# Minibinder variants against a GNAT family acetyltransferase

The target is a GNAT family acetyltransferase from Gammaproteobacteria.

Target sequence: MSTVSVDDLADGQVIALLQEHHKKMHEYSPPESIHALDTNKFYNPALTFWSAREAGELLGCGALYALSDTSGEIKAMKTSDTHLRKGVAKSILNEIILESGQRGYTRLYLETGTHAAFLPAISLYKTAGFVECAPFGDYNEDPYSVFFVREHQQP

Starting binder sequence: SEEELERLIEEFERLLREAAREPTEENFEELVRVLKEIFRKNRDQSVDEFNELFMELISLSVKEFRDNLELWMEMNKEFMIIGYDFFSRVEEQ

Here is the predicted structure of the unmutated complex.
């Protein structure tokens, strides 16, 4: 049974997973279309990371970026290539949604890719209540990007 | 059957390499035919099983077509059709 918790990045496992993911994205897309977090920016105080672990083994991660006092952005969602397990990404997503509500955010955003490799993630986001939207924050229209928003139910 | 799926995946890999080497419409059409057959025979698989197979075949395609963006973009369209068909049914449940 996996445990999802806030991760302080101290043991380097989340960093390593995201570095490998970023490396693979360069194989699929032009550099200007890759919006994955640069490792230099992982220690931004506006970011909170979660990890899913089972017996100390990292299964996946995700992050919440504080866009404004009332909105957040999901970033850095990744599951381990060797741990393509049922429900890991969903569990992490649910924790991020819960935290956004506790912060009082009214909207939770995300950006993801448009090619077929992103369809499993997009399906997960849609089943969690995300709907497609226009670019948010500092993003612009991009044929390689699609944007989603989830409006949070008020307490 | 598992053996039939493995045979189809091996045929898909062969056709990927052939289409990458010689990108004719005939080679691409045969590649797409086999891709569709793989997923037709596995229509009722679980989400996890679908994801594993779907991502495996995409990864193979990206690898073989890495030097031919147009060919990858055409193949991506076929994967999008397959993925939308599957995930729309999942999302309706």
């Amino acid at each position: 049974m996996s445990t999802v918790s806030v991760d302080d990045l101290a043991d380097g496992q989340v960093i390593a997973l995201l570095q490998e993911h970023h490396k693979k994205m360069h194989e699929y897309s032009p550099p200007e279309s890759i919006h994955a977090l640069d490792t230099n920016k992982f220690y931004n105080p506006a970011l909170t990371f979660w990890s899913a672990r089972e017996a100390g083994e990292l299964l996946g991660c995700g992050a919440l970026y504080a866009l404004s006092d009332t909105s957040g952005e999901i970033k850095a969602m990744k599951t381990s290539d060797t741990h393509l397990r049922k429900g890991v990404a969903k569990s992490i997503l649910n924790e991020i949604i819960l935290e956004s509500g506790q912060r009082g955010y009214t909207r939770l955003y995300l950006e993801t890719g448009t090619h077929a490799a992103f369809l499993p993630a997009i399906s997960l986001y849609k089943t969690a209540g995300f709907v497609e939207c226009a670019p948010f924050g500092d993003y612009n229209e991009d044929p390689y990007s699609v944007f989603f928003v989830r409006e949070h139910q008020q307490p | 059957s598992e053996e039939e799926l493995e045979r189809l995946i091996e045929e898909f890999e062969r056709l990927l390499r052939e289409a990458a080497r010689e990108p004719t419409e005939e080679n691409f059409e045969e590649l797409v035919r086999v891709l569709k057959e793989i997923f037709r025979k596995n229509r009722d698989q679980s989400v996890d099983e679908f994801n594993e197979l779907f991502m495996e075949l995409i990864s193979l395609s990206v690898k073989e077509f890495r030097d031919n963006l147009e060919l990858w973009m055409e193949m991506n369209k076929e994967f999008m059709i397959i993925g939308y068909d599957f995930f729309s049914r999942v999302e309706e449940q």

All structures and outcomes here come from computation, and none from experiment.

## The contacts around target Leu119 and Pro120

The first design combines I58L and F87N. In the starting binder, Ile58 rests on target Ala116 and Ala117, while Phe87 covers target Leu119, Pro120 and Ser123. With these substitutions, the predicted interaction is severely undermined. No reliable bound arrangement emerges. Losing the aromatic ring may remove important nonpolar contact, but the two effects cannot be separated here.

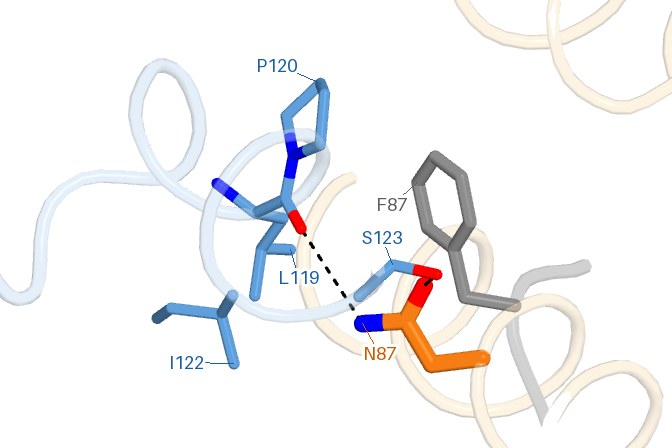
Binder substitution F87N, with the old side chain gray, the new one orange, and target Leu119, Pro120, Ile122 and Ser123 blue. Only one of the repeated predictions is pictured each time, with dashes for its possible hydrogen bonds; the text follows the consensus of the predictions, so the two can differ.

G83W places a large ring system where binder Gly83 only grazes target Leu119. Relative to the starting design, still the current lead, predicted binding deteriorates sharply. The binder cannot be placed with confidence, perhaps because there is too little room for tryptophan.

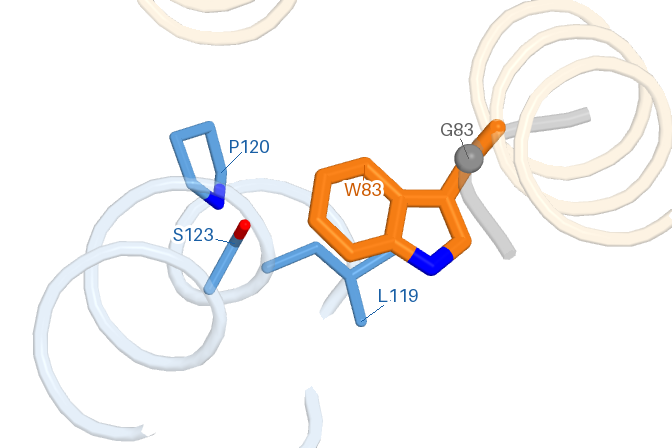
Binder substitution G83W beside target Leu119, Pro120 and Ser123.

F54V shortens binder Phe54, which lies against target Ala116, Leu119 and Pro120. This substitution lowers the expected affinity. Its new contacts are uncertain, but valine, although hydrophobic, is probably too small to span the same patch.

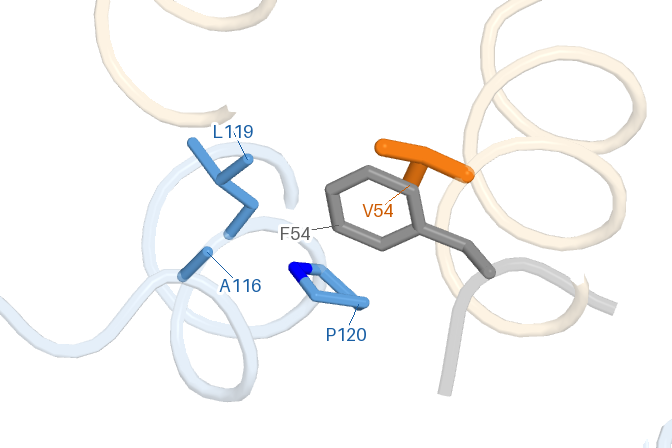
Binder substitution F54V with target Ala116, Leu119 and Pro120.

F87E puts a carboxylate where the binder's ring meets target Leu119, Pro120 and Ser123. In terms of predicted binding, it is a large step backward from the current lead. No dependable complex results. A charge is costly to remove from water, and this largely nonpolar surface likely offers little compensation.

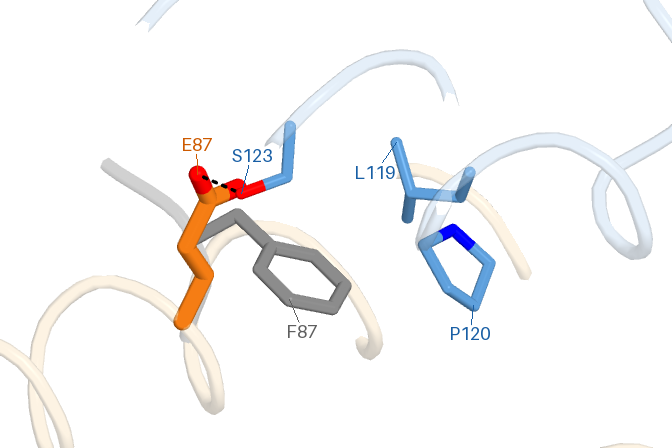
Binder substitution F87E near target Leu119, Pro120 and Ser123.

F87Y adds a hydroxyl to that same ring over target Leu119, Pro120 and Ser123. Due to this substitution, the modelled interaction is reinforced, and the design becomes the current lead. Binder Tyr87 touches the same residues, so the contacts alone do not explain the gain. Tyrosine may preserve the ring's fit while better suiting a partly exposed edge.

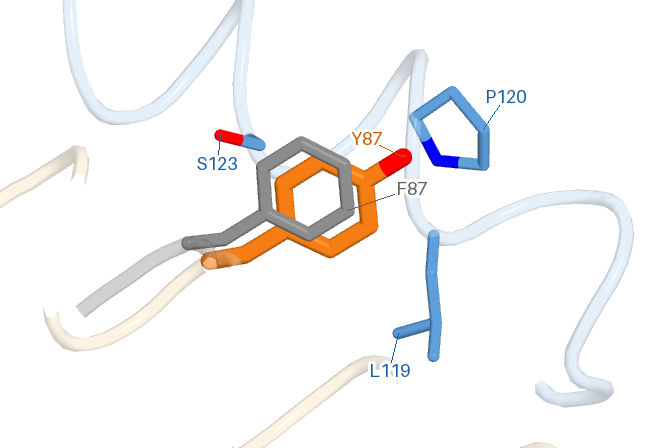
Binder substitution F87Y with target Leu119, Pro120 and Ser123.

M55E, made in the new lead, replaces binder Met55, which sits against target Ala117 and Pro120. Relative to that lead, computed binding deteriorates greatly. The binding geometry is unresolved, but alanine and proline side chains offer no partner for a charge and probably suit methionine much better.

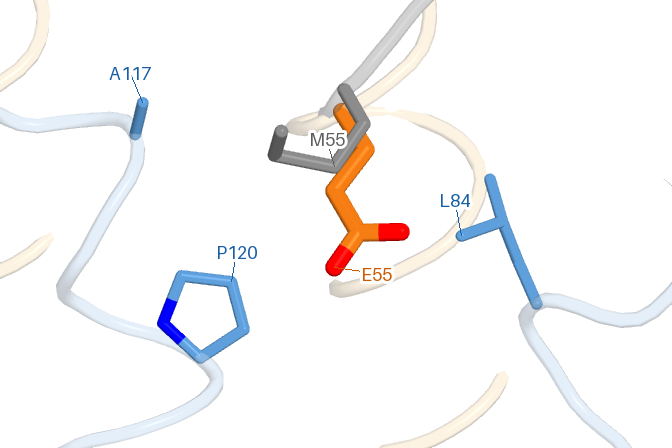
Binder substitution M55E near target Leu84, Ala117 and Pro120.

F54H gives the binder a smaller, more polar ring where Phe54 contacts target Ala116, Leu119 and Pro120. The substitution greatly lowers predicted affinity. No trustworthy placement is found, suggesting that aromatic character alone is insufficient on this hydrophobic patch.

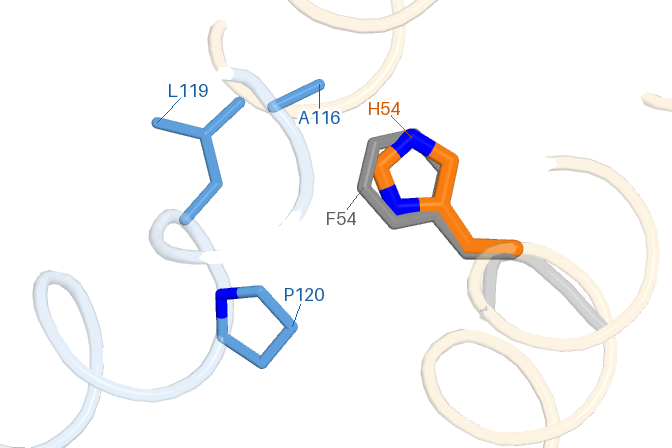
Binder substitution F54H, overlaid on the earlier design's pose, with target Ala116, Leu119 and Pro120.

The next design pairs D48R with M55V. In the current lead, binder Asp48 brushes target Leu84 and Arg85, and binder Met55 meets target Ala117 and Pro120. For predicted binding, the pair is a major step backward. The new contacts cannot be assigned. Arginine might repel target Arg85, and valine might lack methionine's reach, but neither substitution is tested alone.

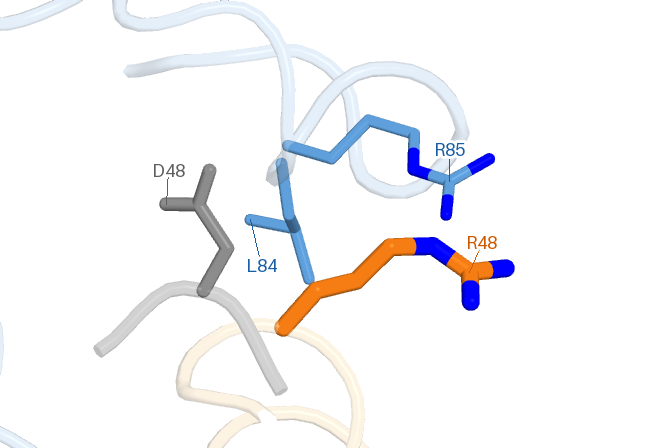
Binder substitution D48R beside target Leu84 and Arg85.

G83W returns, now in the binder carrying Tyr87, where Gly83 still makes only glancing contact with target Leu119. Due to the substitution, the computed interaction is again badly undermined. There is no convincing bound structure, and the similar result in both backgrounds supports the inference that space here is tight.

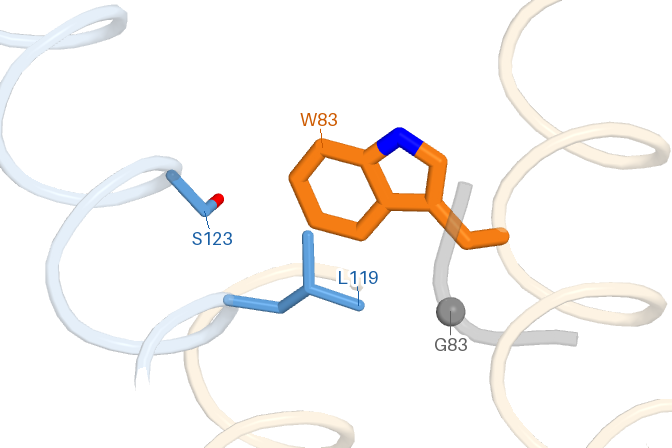
Binder substitution G83W with target Leu119 and Ser123.

F54Q exchanges the binder's ring on target Ala116, Leu119 and Pro120 for a flexible amide. Against the current lead, predicted binding deteriorates steeply. The binder's position is left uncertain. Glutamine and histidine both cost more than valine, which suggests that hydrophobicity matters here in addition to size.

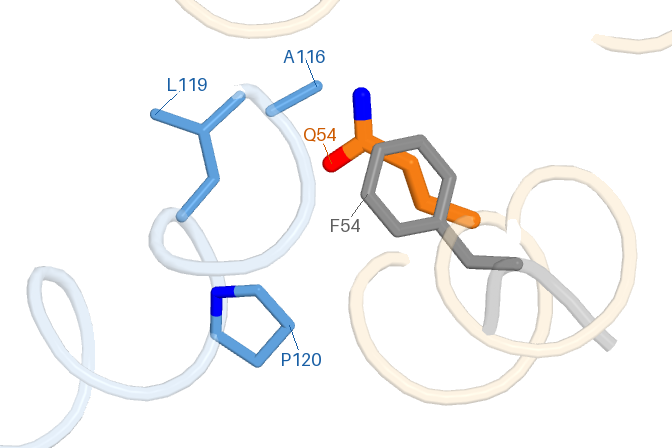
Binder substitution F54Q near target Ala116, Leu119 and Pro120.

## The binder's fourth helix, from target His115 to Ser123

W72H alters binder Trp72, which lightly touches target Glu27, Tyr28 and His115. This substitution raises predicted affinity and joins F87Y in the current lead. Binder His72 only skims target Glu27 and His115, and binder Val62 loses its packing against target Tyr28. These contacts do not account for the improvement, though a smaller, more polar ring may be easier to accommodate here.

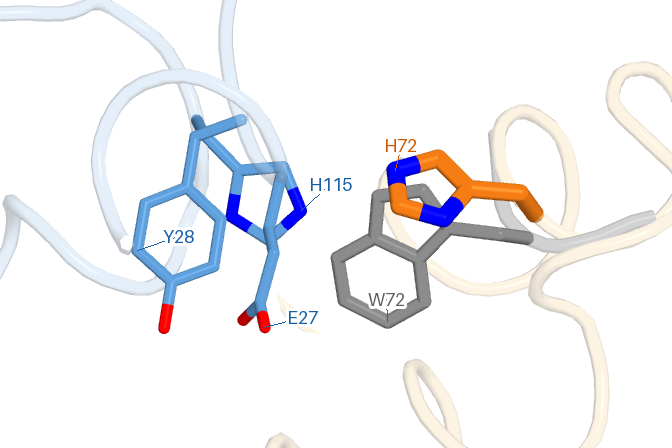
Binder substitution W72H with target Glu27, Tyr28 and His115.

L69R and Y84K come together. Binder Leu69 has no consistent contact with the target, and binder Tyr84 just reaches target Leu119. In terms of modelled binding, the pair is an improvement over the current lead, and both are carried forward. Binder Arg69 forms a hydrogen bond to target Tyr144, while binder Lys84 settles against target Leu119, presumably through its hydrocarbon stem. Either or both could supply the gain.

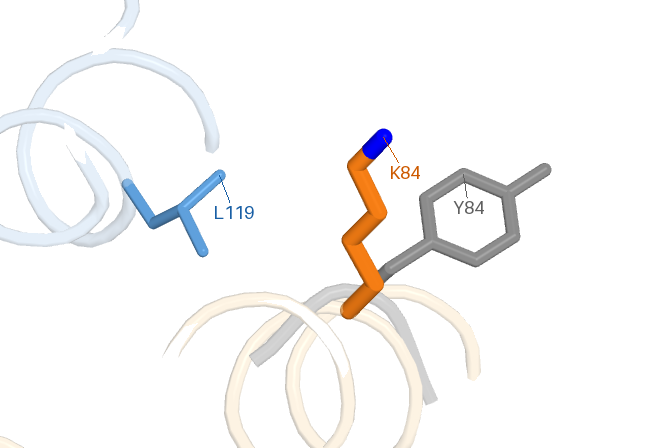
Binder substitution Y84K beside target Leu119.

Y87Q replaces the binder's tyrosine over target Leu119, Pro120 and Ser123. With this substitution, the predicted interaction is strongly undermined. Binder Gln87 hydrogen-bonds to the backbone of target Leu119 and touches Ser123, but the packing against target Leu119 and Pro120 is gone. Binder Glu91 also loses its hydrogen bond to target Ser123 and its contact with target Lys126. A new polar bond apparently cannot replace the ring's broad surface.

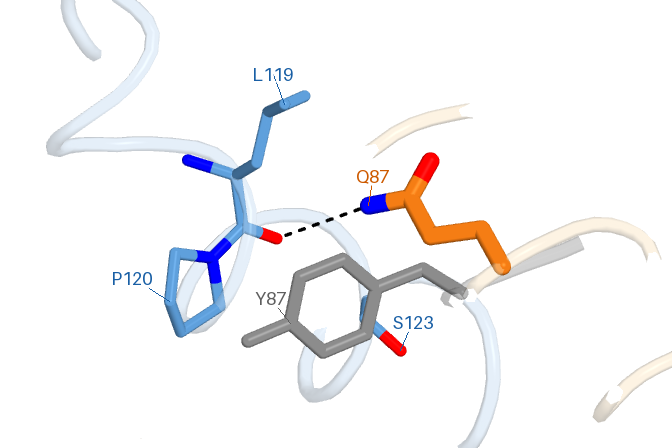
Binder substitution Y87Q with target Leu119, Pro120 and Ser123.

## The contacts around target Glu27 and Ala116

Another design combines V62S and N76Q. Binder Val62 leans on target Glu27, while binder Asn76 lies against target His115 and hydrogen-bonds to both that residue and the backbone of Ala116. Relative to the current lead, expected binding deteriorates. Binder Ser62 only grazes target Glu27 and Tyr28, and binder Gln76 stays against target His115 but loses both hydrogen bonds. Binder His72 gains one to the backbone of target Glu27. The longer amide may be misaligned, although reduced packing at binder position 62 could also be responsible.

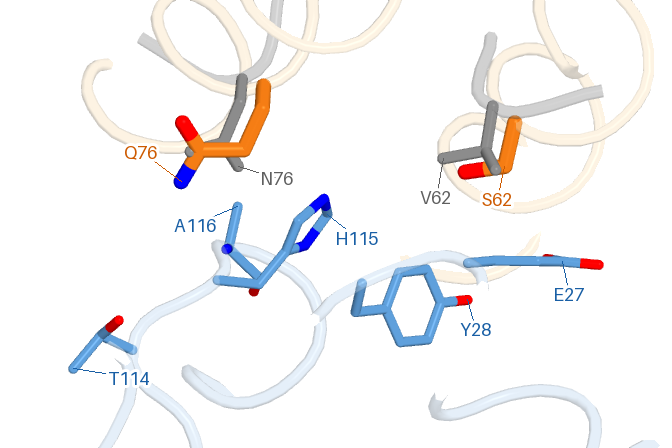
Binder substitutions N76Q and V62S with target Glu27, Tyr28, Thr114, His115 and Ala116.

F54M and I58L both keep hydrophobic side chains. Binder Phe54 covers target Ala116, Leu119 and Pro120, and binder Ile58 meets target Ala116 and Ala117. Together, the substitutions lower computed affinity by a wide margin. Binder Met54 makes only faint contact with target Ala116 and Leu119, while binder Leu58 rests on target His115, Ala116 and Ala117. Binder Glu91 again loses its hydrogen bond to target Ser123 and its contact with target Lys126. Shape therefore seems to matter as well as hydrophobicity, though I58L is never tested alone and its share is unknown.

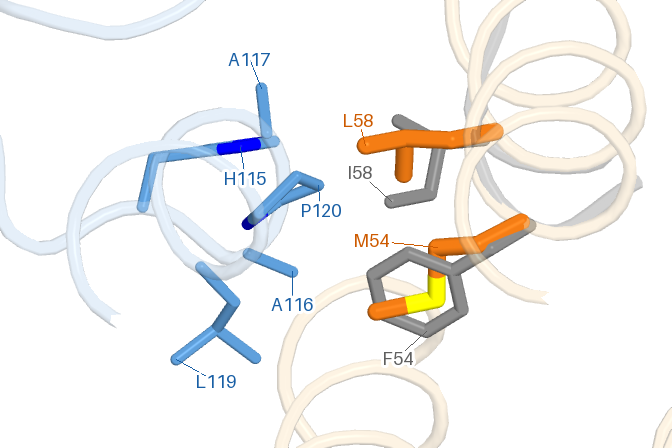
Binder substitutions I58L and F54M with target His115, Ala116, Ala117, Leu119 and Pro120.

## The whole interface

The best design carries L69R, W72H, Y84K and F87Y. It is predicted to bind far better than the starting design, and its interface is modelled with confidence.

Final binder sequence: SEEELERLIEEFERLLREAAREPTEENFEELVRVLKEIFRKNRDQSVDEFNELFMELISLSVKEFRDNRELHMEMNKEFMIIGKDFYSRVEEQ

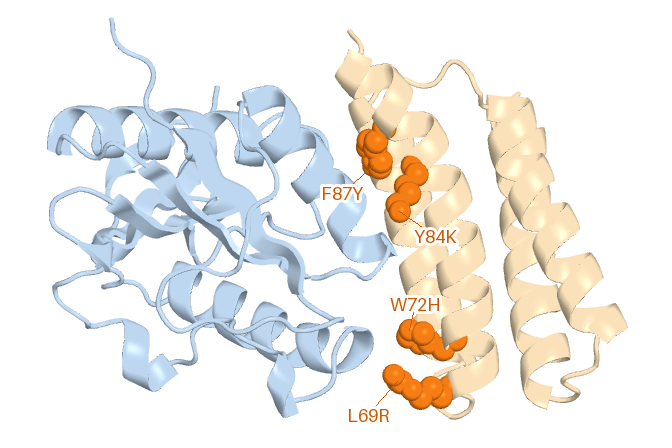
The whole final complex, with the target pale blue, the binder pale orange and the side chains that differ from the start as orange spheres.

The predictions favor a closely fitted nonpolar surface over target Ala116, Ala117, Leu119 and Pro120. On the binder, that means phenylalanine at 54, methionine at 55 and an aromatic ring at 87, preferably tyrosine. Ile58, Met80 and Lys84 complete the binder's cover, and position 83 is best left as glycine among the options tried.

Around this core, the favored design makes polar contacts. Binder Asn76 and His72 hydrogen-bond to target His115, binder Arg69 to target Tyr144, and binder Glu91 to target Ser123. Binder Glu52 and Arg66 form salt bridges with target Arg85 and Glu27, respectively, although no substitution tests their value.

The predictions argue against acidic side chains at binder positions 55 and 87, smaller or polar replacements for Phe54, and great bulk at 83. They also disfavor giving up the ring at 87, even in exchange for a hydrogen bond.